Researcher: The site we want to cover is a chemical patchwork. Lysines and arginines sit among phenylalanines and a methionine, so a binder has to answer positive charge and bury greasy surface at once. The target is a homing endonuclease from unclassified Caudoviricetes, possibly one domain of it.
Target sequence: MQSHSDIKQFIYGGKAIFTLRSRKTSTRYTFKVKKKSDECFFVSYLVGPGHYEYIGTIMGRRGQRFFRTTSKSKVTMESTPVKAFKWSLDQFECGHLPADLEFFHEGRCAKCARPLTVPESIKTGFGPECAKSRYACN
Starting binder, a 74-residue minibinder: QALSLEDRLQMMAYILSGGKASEEEKRRLERIFRENGLEPVLARMFRVVANERDMDKIFDALDAILDEALRERQ

Predicted structure:
């Protein structure tokens, strides 16, 4: 089971790689979100095997984050993957997980991108050491 | 009065977009720039975005410009 809160924790983990898919259309897009700071994340989407293109930046404090393309984006807010990402992120930020929106990670830790090898880590999306530093290092 | 973090981030987003915003938001941001004495650095900030490809370097340079300009106004 995944909540909007668990999904946000993953997306903002530091080196998140995940897929958003529509249950209705089976359309899917894979994104990478790299943390620059607590208030800034760079977003890319998978355009081909192993190839990501920068699409924009997430900015803002926890609970108030927003996504926007920049002049360095190869795409505009009109492109379908960008619209899908922005809409999905806005839903999560408003505390909602739409019934037709699916979230998958690819078996890599949201913080360090290393492969997840144990069942509990696959459920949380964080490796054992990264999960500990989330909580123990506060 | 100090610039809020929210307004600072909205200013950064505006500069990173190359100045794309609705007319209402442009007017709001122009007021914030004027009230904080940031109009003199606007052209320099846009040039950073235009002349650099690396998002990490762009973000760091814009932060540095804003930090220096705001410090001089205190």
How does this first design meet the site?

Modeller: Every structure and every outcome we discuss is computed, not measured, so whether any design really binds is unknown. In the starting model, helix 1 lays L5, L9, Q10, M12, A13 and L16 over the target's R61, M59, F66 and T70. Helix 4 brings M55 and F59 to F42 and its neighbours, while D56 and D60 pair with the lysines K34 and K36.

Researcher: Begin with L5I in helix 1 and D60P in helix 4. L5 rests on the target's R61, and D60 forms a salt bridge with K36. What happens?

Modeller: The pair is predicted to be very harmful, and the parent sequence stays. The model no longer settles on a way of docking, so there are no new contacts to read. One likely factor is that P60 has no charge to offer K36, but the two changes aren't separated.

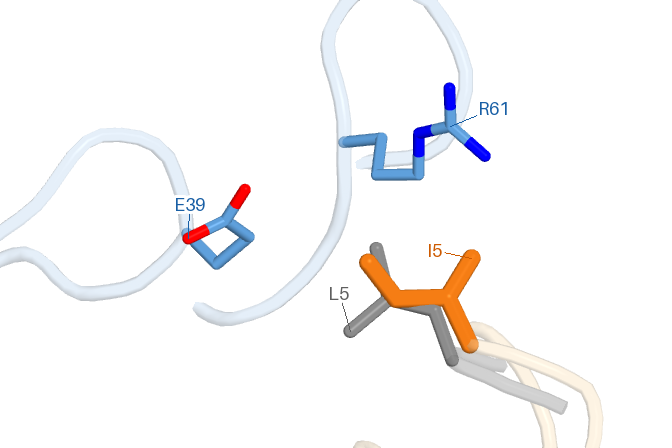
Close-up of L5I, with the old side chain in gray, the new one in orange and the target's E39 and R61 in blue. These views use one predicted model apiece and draw its polar contacts as dashes; only those that persist from model to model count as bonds in the text.

Researcher: Next, E6L in helix 1 with E52Y in the loop before helix 4. E6 only grazes the target's Q64, and E52 uses its backbone to hydrogen-bond K72.

Modeller: This candidate is predicted to be harmless, ranking level with the parent sequence, which is kept. L6 loses the faint touch on Q64, while Y52 keeps the bond to K72. That bond comes from the backbone, which probably explains why the new side chain matters little here.

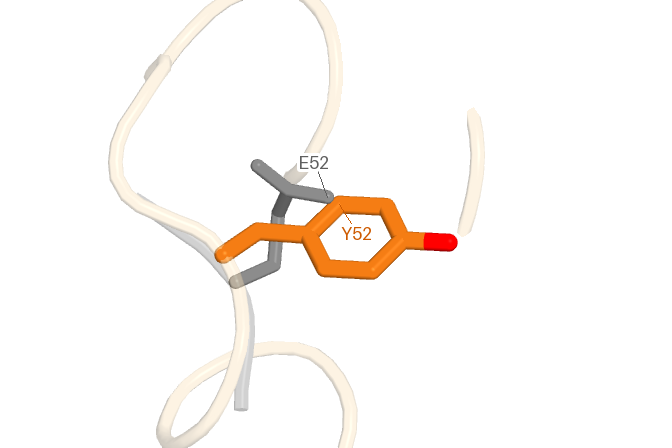
Close-up of E52Y; no target residue is close enough to be drawn.

Researcher: Now three changes: L16M, K20E and D60H. L16, in helix 1, lies against the target's T70 and bonds to S71 through its backbone. K20, in a loop, makes a backbone hydrogen bond to R68, and D60 pairs with K36.

Modeller: Predicted affinity decreases sharply, and the parent sequence is unchanged. No dependable docking remains. Losing the acid opposite K36 may contribute, though with three changes together none can be blamed.

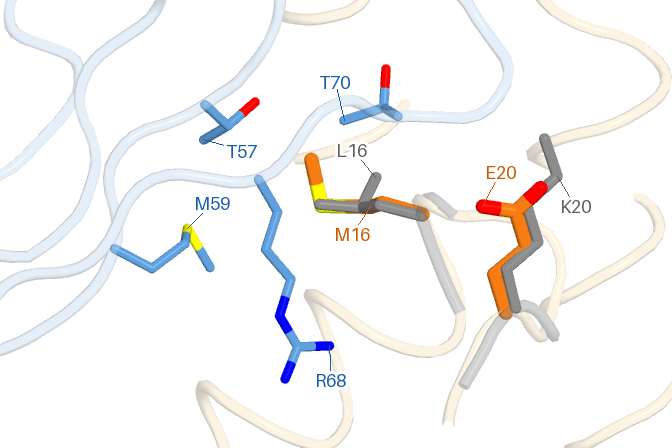
Close-up of L16M and K20E, with the target's T57, M59, R68 and T70.

Researcher: I32L is a single change in helix 2, at a residue with no steady contact to the target. Can it matter?

Modeller: It ranks better, and L32 joins the parent sequence. Yet L32 doesn't touch the target either, and K20 loses its backbone bond to R68. The contacts don't explain the gain; a subtle effect on the binder's own packing is possible, but that is a guess.

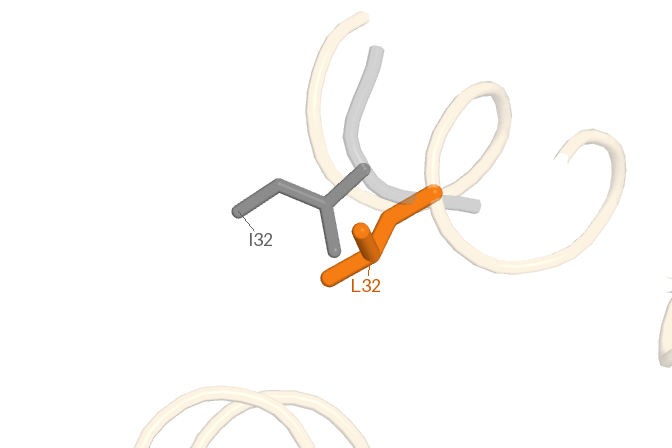
Close-up of I32L; no target residue is close enough to be drawn.

Researcher: L5I returns, this time with E52K. L5 still covers R61, and the backbone of E52 still bonds to K72.

Modeller: The candidate ranks far worse and is dropped. Its docking can't be read. K52 puts a positive charge near the target's K72, which may repel it, but L5I is also present and could be responsible.

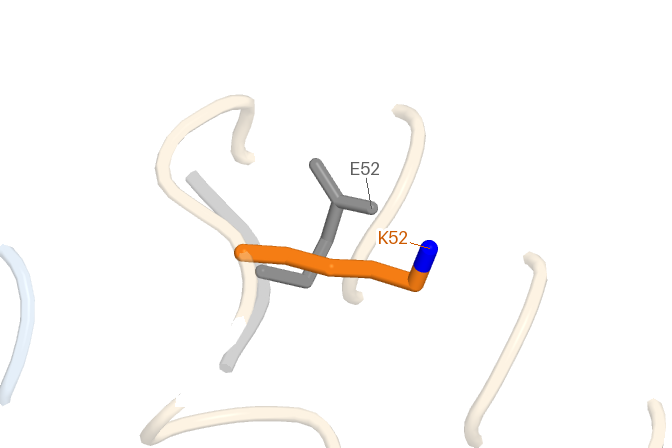
Close-up of E52K; no target residue is close enough to be drawn.

Researcher: Take L9A and A13Y, both in helix 1. L9 covers the target's E39, M59 and G60; A13 has only light contact with M59 and R68. This shrinks one side chain and enlarges another.

Modeller: The exchange is predicted to be very harmful, so L9 and A13 stay. A9 keeps only M59. Y13 reaches M59, R68 and T70 and hydrogen-bonds the backbone of T69, and V49 gains contact with K72, but D60 loses its salt bridge with K36. Perhaps Y13 is too bulky for its place, so that new contacts there cost others elsewhere.

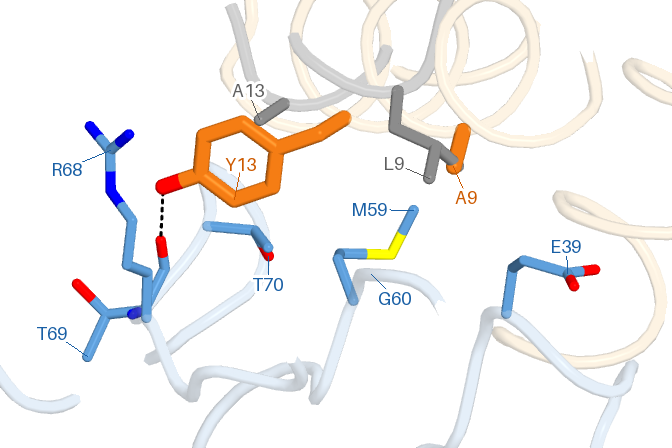
Close-up of L9A and A13Y, with the target's E39, M59, G60, R68, T69 and T70.

Researcher: Three changes in helix 4: D56E, F59Y and D63K. D56 pairs with the target's K34 and K36 and touches F42. F59 lies over K36, C40 and F42, while D63 contacts nothing steadily.

Modeller: Predicted affinity increases, and all three enter the parent sequence. E56 keeps both salt bridges and adds contact along K36. Y59 holds K36 and C40 but gives up F42, K63 stays clear of the target, and Q10 and A13 now rest on F66. The longer acid may suit the lysines, though the trio shares the credit.

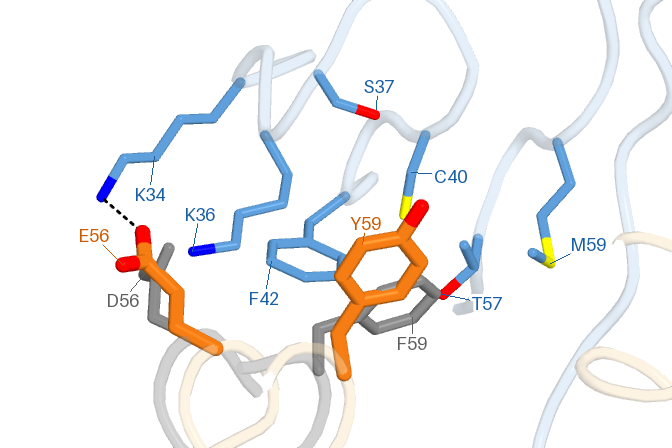
Close-up of D56E and F59Y, with the target's K34, K36, S37, C40, F42, T57 and M59.

Researcher: Then Q10R, E25K and E56D. In the updated parent sequence, Q10 in helix 1 covers F66, E25 in helix 2 has no steady contact, and E56 pairs with K34 and K36.

Modeller: It ranks far worse, and none of the three is kept. The docking is lost. Since D56 served in the starting design, the shorter acid alone seems an unlikely culprit; R10 and K25 add positive charge against a basic site, which is a plausible problem but not an isolated one.

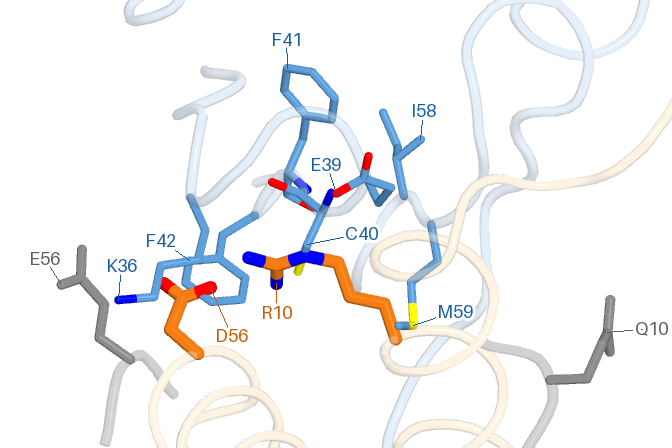
Close-up of Q10R and E56D, laid onto the earlier design's pose, with the target's K36, E39, C40, F41, F42, I58 and M59.

Researcher: What about L16E, E52T and Y59F? L16 lies against T70 with backbone bonds to S71, the backbone of E52 bonds to K72, and Y59 covers K36 and C40.

Modeller: This one is predicted to be very harmful, and the parent sequence stands. There is no reliable interface to describe. F59 was present in earlier parents, so suspicion leans towards L16E, which puts a charge where a greasy side chain sat, but E52T can't be excluded.

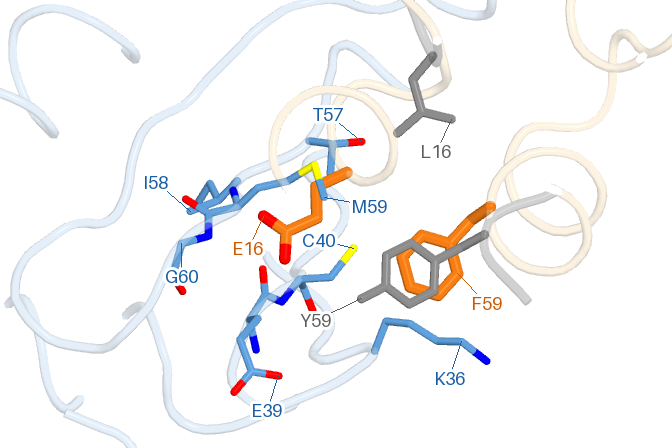
Close-up of L16E and Y59F, laid onto the earlier design's pose, with the target's K36, E39, C40, T57, I58, M59 and G60.

Researcher: A gentler-looking set: E6D, E25H and D60N. E6 grazes Q64, E25 touches nothing steadily, and D60 pairs with K36.

Modeller: The candidate ranks worse, though without collapsing, and is set aside. D6 forms a salt bridge with the target's R61, H25 brushes R68, and Y59 gains a hydrogen bond to S37. N60 has only a hydrogen bond to K36, and E56 no longer lies along K36. Trading the charged pair at K36 for a neutral one may outweigh the gains.

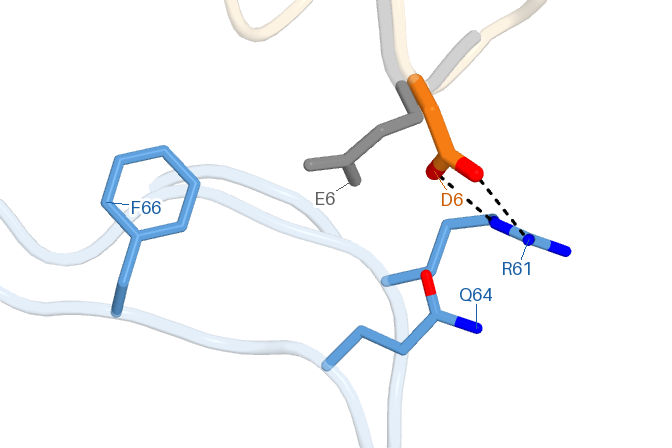
Close-up of E6D, with the target's R61, Q64 and F66.

Researcher: E56W comes alone. E56 pairs with K34 and K36 and also lies against K36 and F42. Does removing the charge hurt?

Modeller: Apparently not: the change is predicted to be harmless, about level with the parent sequence, which keeps E56. W56 loses both salt bridges but still covers K36 and F42. Its broad aromatic surface probably makes up for the missing charge.

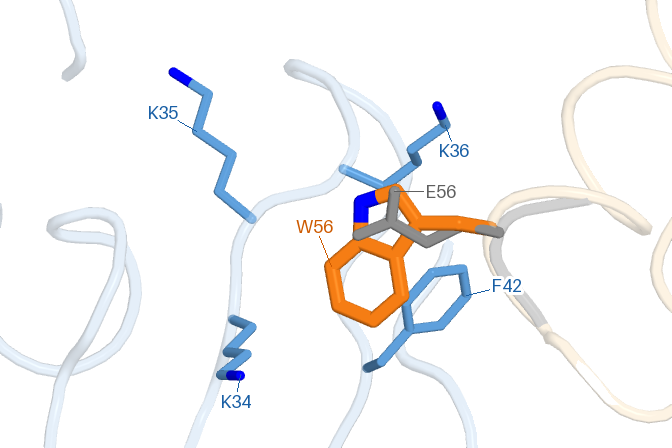
Close-up of E56W, with the target's K34, K35, K36 and F42.

Researcher: Now L16N with E56D. L16 holds its place by T70 and S71, and E56 pairs with the two lysines.

Modeller: Predicted affinity decreases greatly, and both changes are discarded. The model gives no trustworthy docking. N16 is polar where leucine was greasy, a likely weakness, though E56D came along with it.

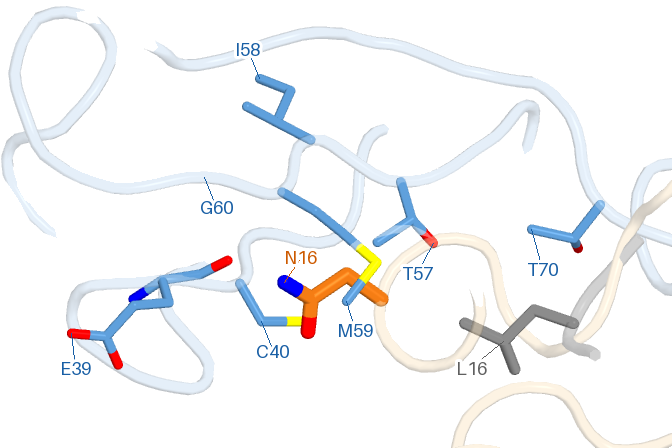
Close-up of L16N, laid onto the earlier design's pose, with the target's E39, C40, T57, I58, M59, G60 and T70.

Researcher: S17A removes one hydroxyl near the end of helix 1. S17 makes only slight contact with the target's T70 and S71.

Modeller: The candidate ranks far worse, and S17 remains. Here the change stands alone, so the loss belongs to it. The docking falls apart in the model, and such slight contacts don't explain so large an effect.

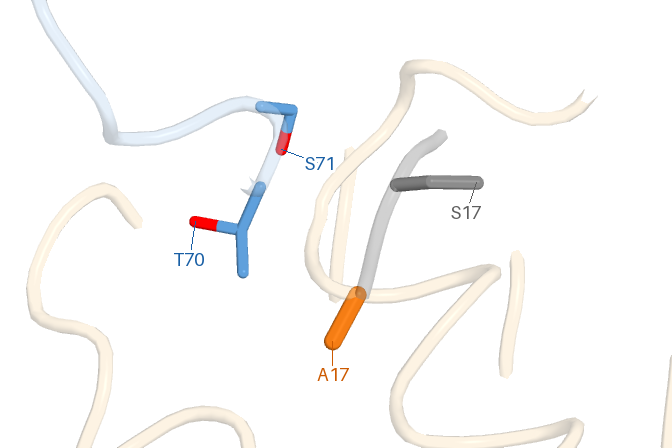
Close-up of S17A, laid onto the earlier design's pose, with the target's T70 and S71.

Researcher: Consider E25D with E56P. E25 is clear of the target; E56 has its salt bridges to K34 and K36 and its contact with K36 and F42.

Modeller: Together they are predicted to be very harmful, and the parent sequence is retained. D25 still touches nothing. P56 reaches F42 but loses K36 and both salt bridges, and A13 comes away from F66. Unlike W56, the smaller P56 offers neither charge nor cover for K36, which may be the reason.

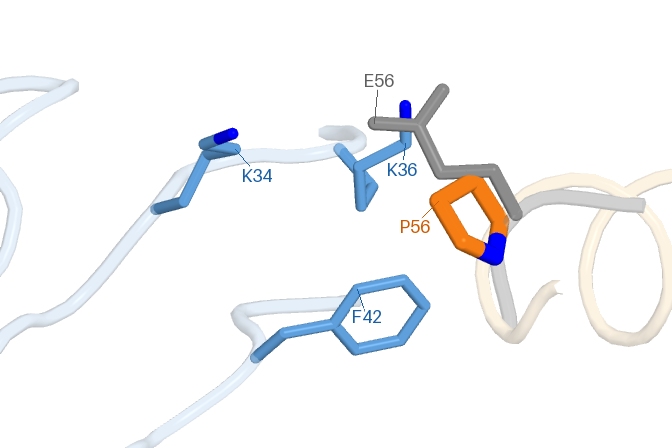
Close-up of E56P, with the target's K34, K36 and F42.

Researcher: E25L by itself puts a greasy residue at that same quiet spot in helix 2.

Modeller: Predicted affinity hardly moves, so the change is harmless and isn't carried forward. L25 just brushes the target's R68. A position this far to the side probably has little to give.

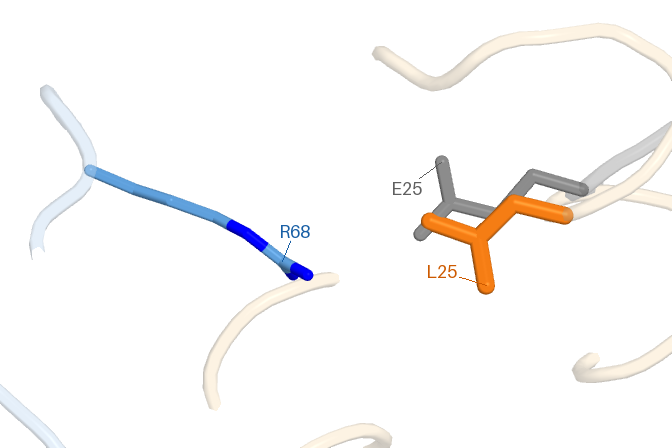
Close-up of E25L, with the target's R68.

Researcher: L9Y and L42R come next. L9 covers E39, M59 and G60 from helix 1; L42, in helix 3, has no steady contact.

Modeller: The pair is predicted to be helpful, and both changes join the parent sequence. Y9 covers E39, G60, R61 and F66, while M12 takes up contact with M59 and Y59 gains a hydrogen bond to S37. R42 still touches nothing. The larger aromatic ring likely spans more of the patch, but L42R may have a share.

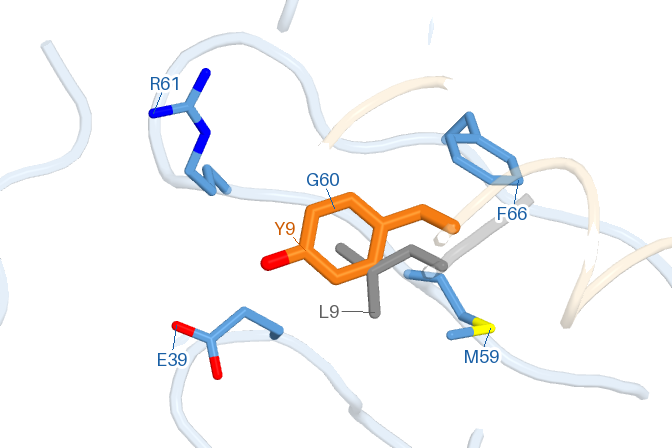
Close-up of L9Y, with the target's E39, M59, G60, R61 and F66.

Researcher: Q10M, L16Q and Y59N follow. Q10 covers F66, L16 sits at T70 and S71, and Y59 holds K36, C40 and S37.

Modeller: The trio ranks far worse, and the parent sequence stays as it is. No clear docking survives. N59 lacks the aromatic ring that covered K36 and C40, which may hurt, but the other two changes are equally open to blame.

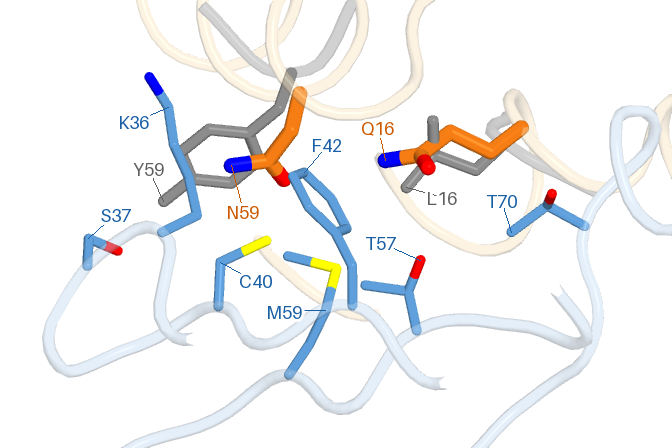
Close-up of L16Q and Y59N, laid onto the earlier design's pose, with the target's K36, S37, C40, F42, T57, M59 and T70.

Researcher: And Y14H, E56R and Y59T? Y14 grazes R68 from helix 1, E56 now pairs with K34 and lies against K36 and F42, and Y59 holds K36, C40 and S37.

Modeller: Predicted affinity decreases severely, and nothing is carried forward. The docking is lost again. R56 would set a positive charge against the target's lysines, so repulsion is a reasonable suspicion, unproven among three changes.

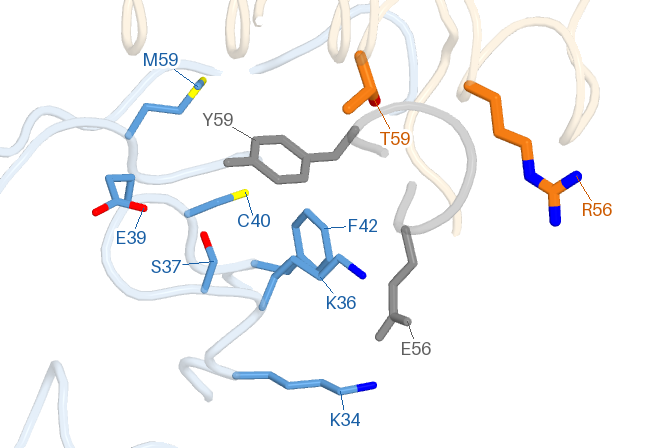
Close-up of E56R and Y59T, laid onto the earlier design's pose, with the target's K34, K36, S37, E39, C40, F42 and M59.

Researcher: Which design ends up best?

Modeller: The parent sequence carrying I32L, D56E, F59Y, D63K, L9Y and L42R. It ranks far better than the starting design.
Final binder: QALSLEDRYQMMAYILSGGKASEEEKRRLERLFRENGLEPVRARMFRVVANERDMEKIYDALKAILDEALRERQ

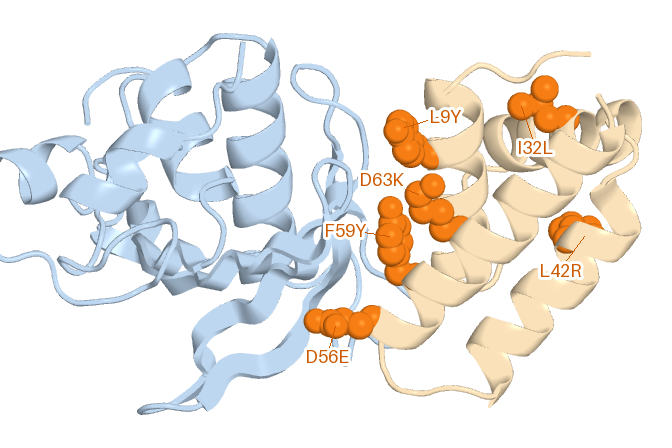
The whole final complex, target in pale blue and binder in pale orange, with the side chains that differ from the start as orange spheres.

Researcher: So what does this target want from a binder?

Modeller: The predictions favor two helices with different jobs. On helix 1, position 9 seems to want a broad aromatic such as Y to cover E39, G60, R61 and F66. Position 13 does well with a small A, and Q10 is worth keeping over F66. L16 looks demanding: M, E, N and Q all appear in failed candidates, though always with other changes. L5 deserves similar caution, as L5I fails twice in company. S17 is the clearest warning, because S17A fails alone.

On helix 4, position 56 should cover K36 and F42, with E adding charge pairing and W a workable substitute. Position 59 favors an aromatic, and D60 an acid facing K36; its replacements all rank worse, but never by themselves.

Researcher: And what should be avoided?

Modeller: Positive charge facing K34 and K36, and polar replacements at L16, are poor bets, though neither was tested alone. Position 52 meets K72 through its backbone, so its side chain has some freedom: Y is tolerated, while K and T appear only in failed combinations. Finally, contact counts aren't everything: I32L helps without touching the target, and A13Y arrives with new contacts in a candidate that fails.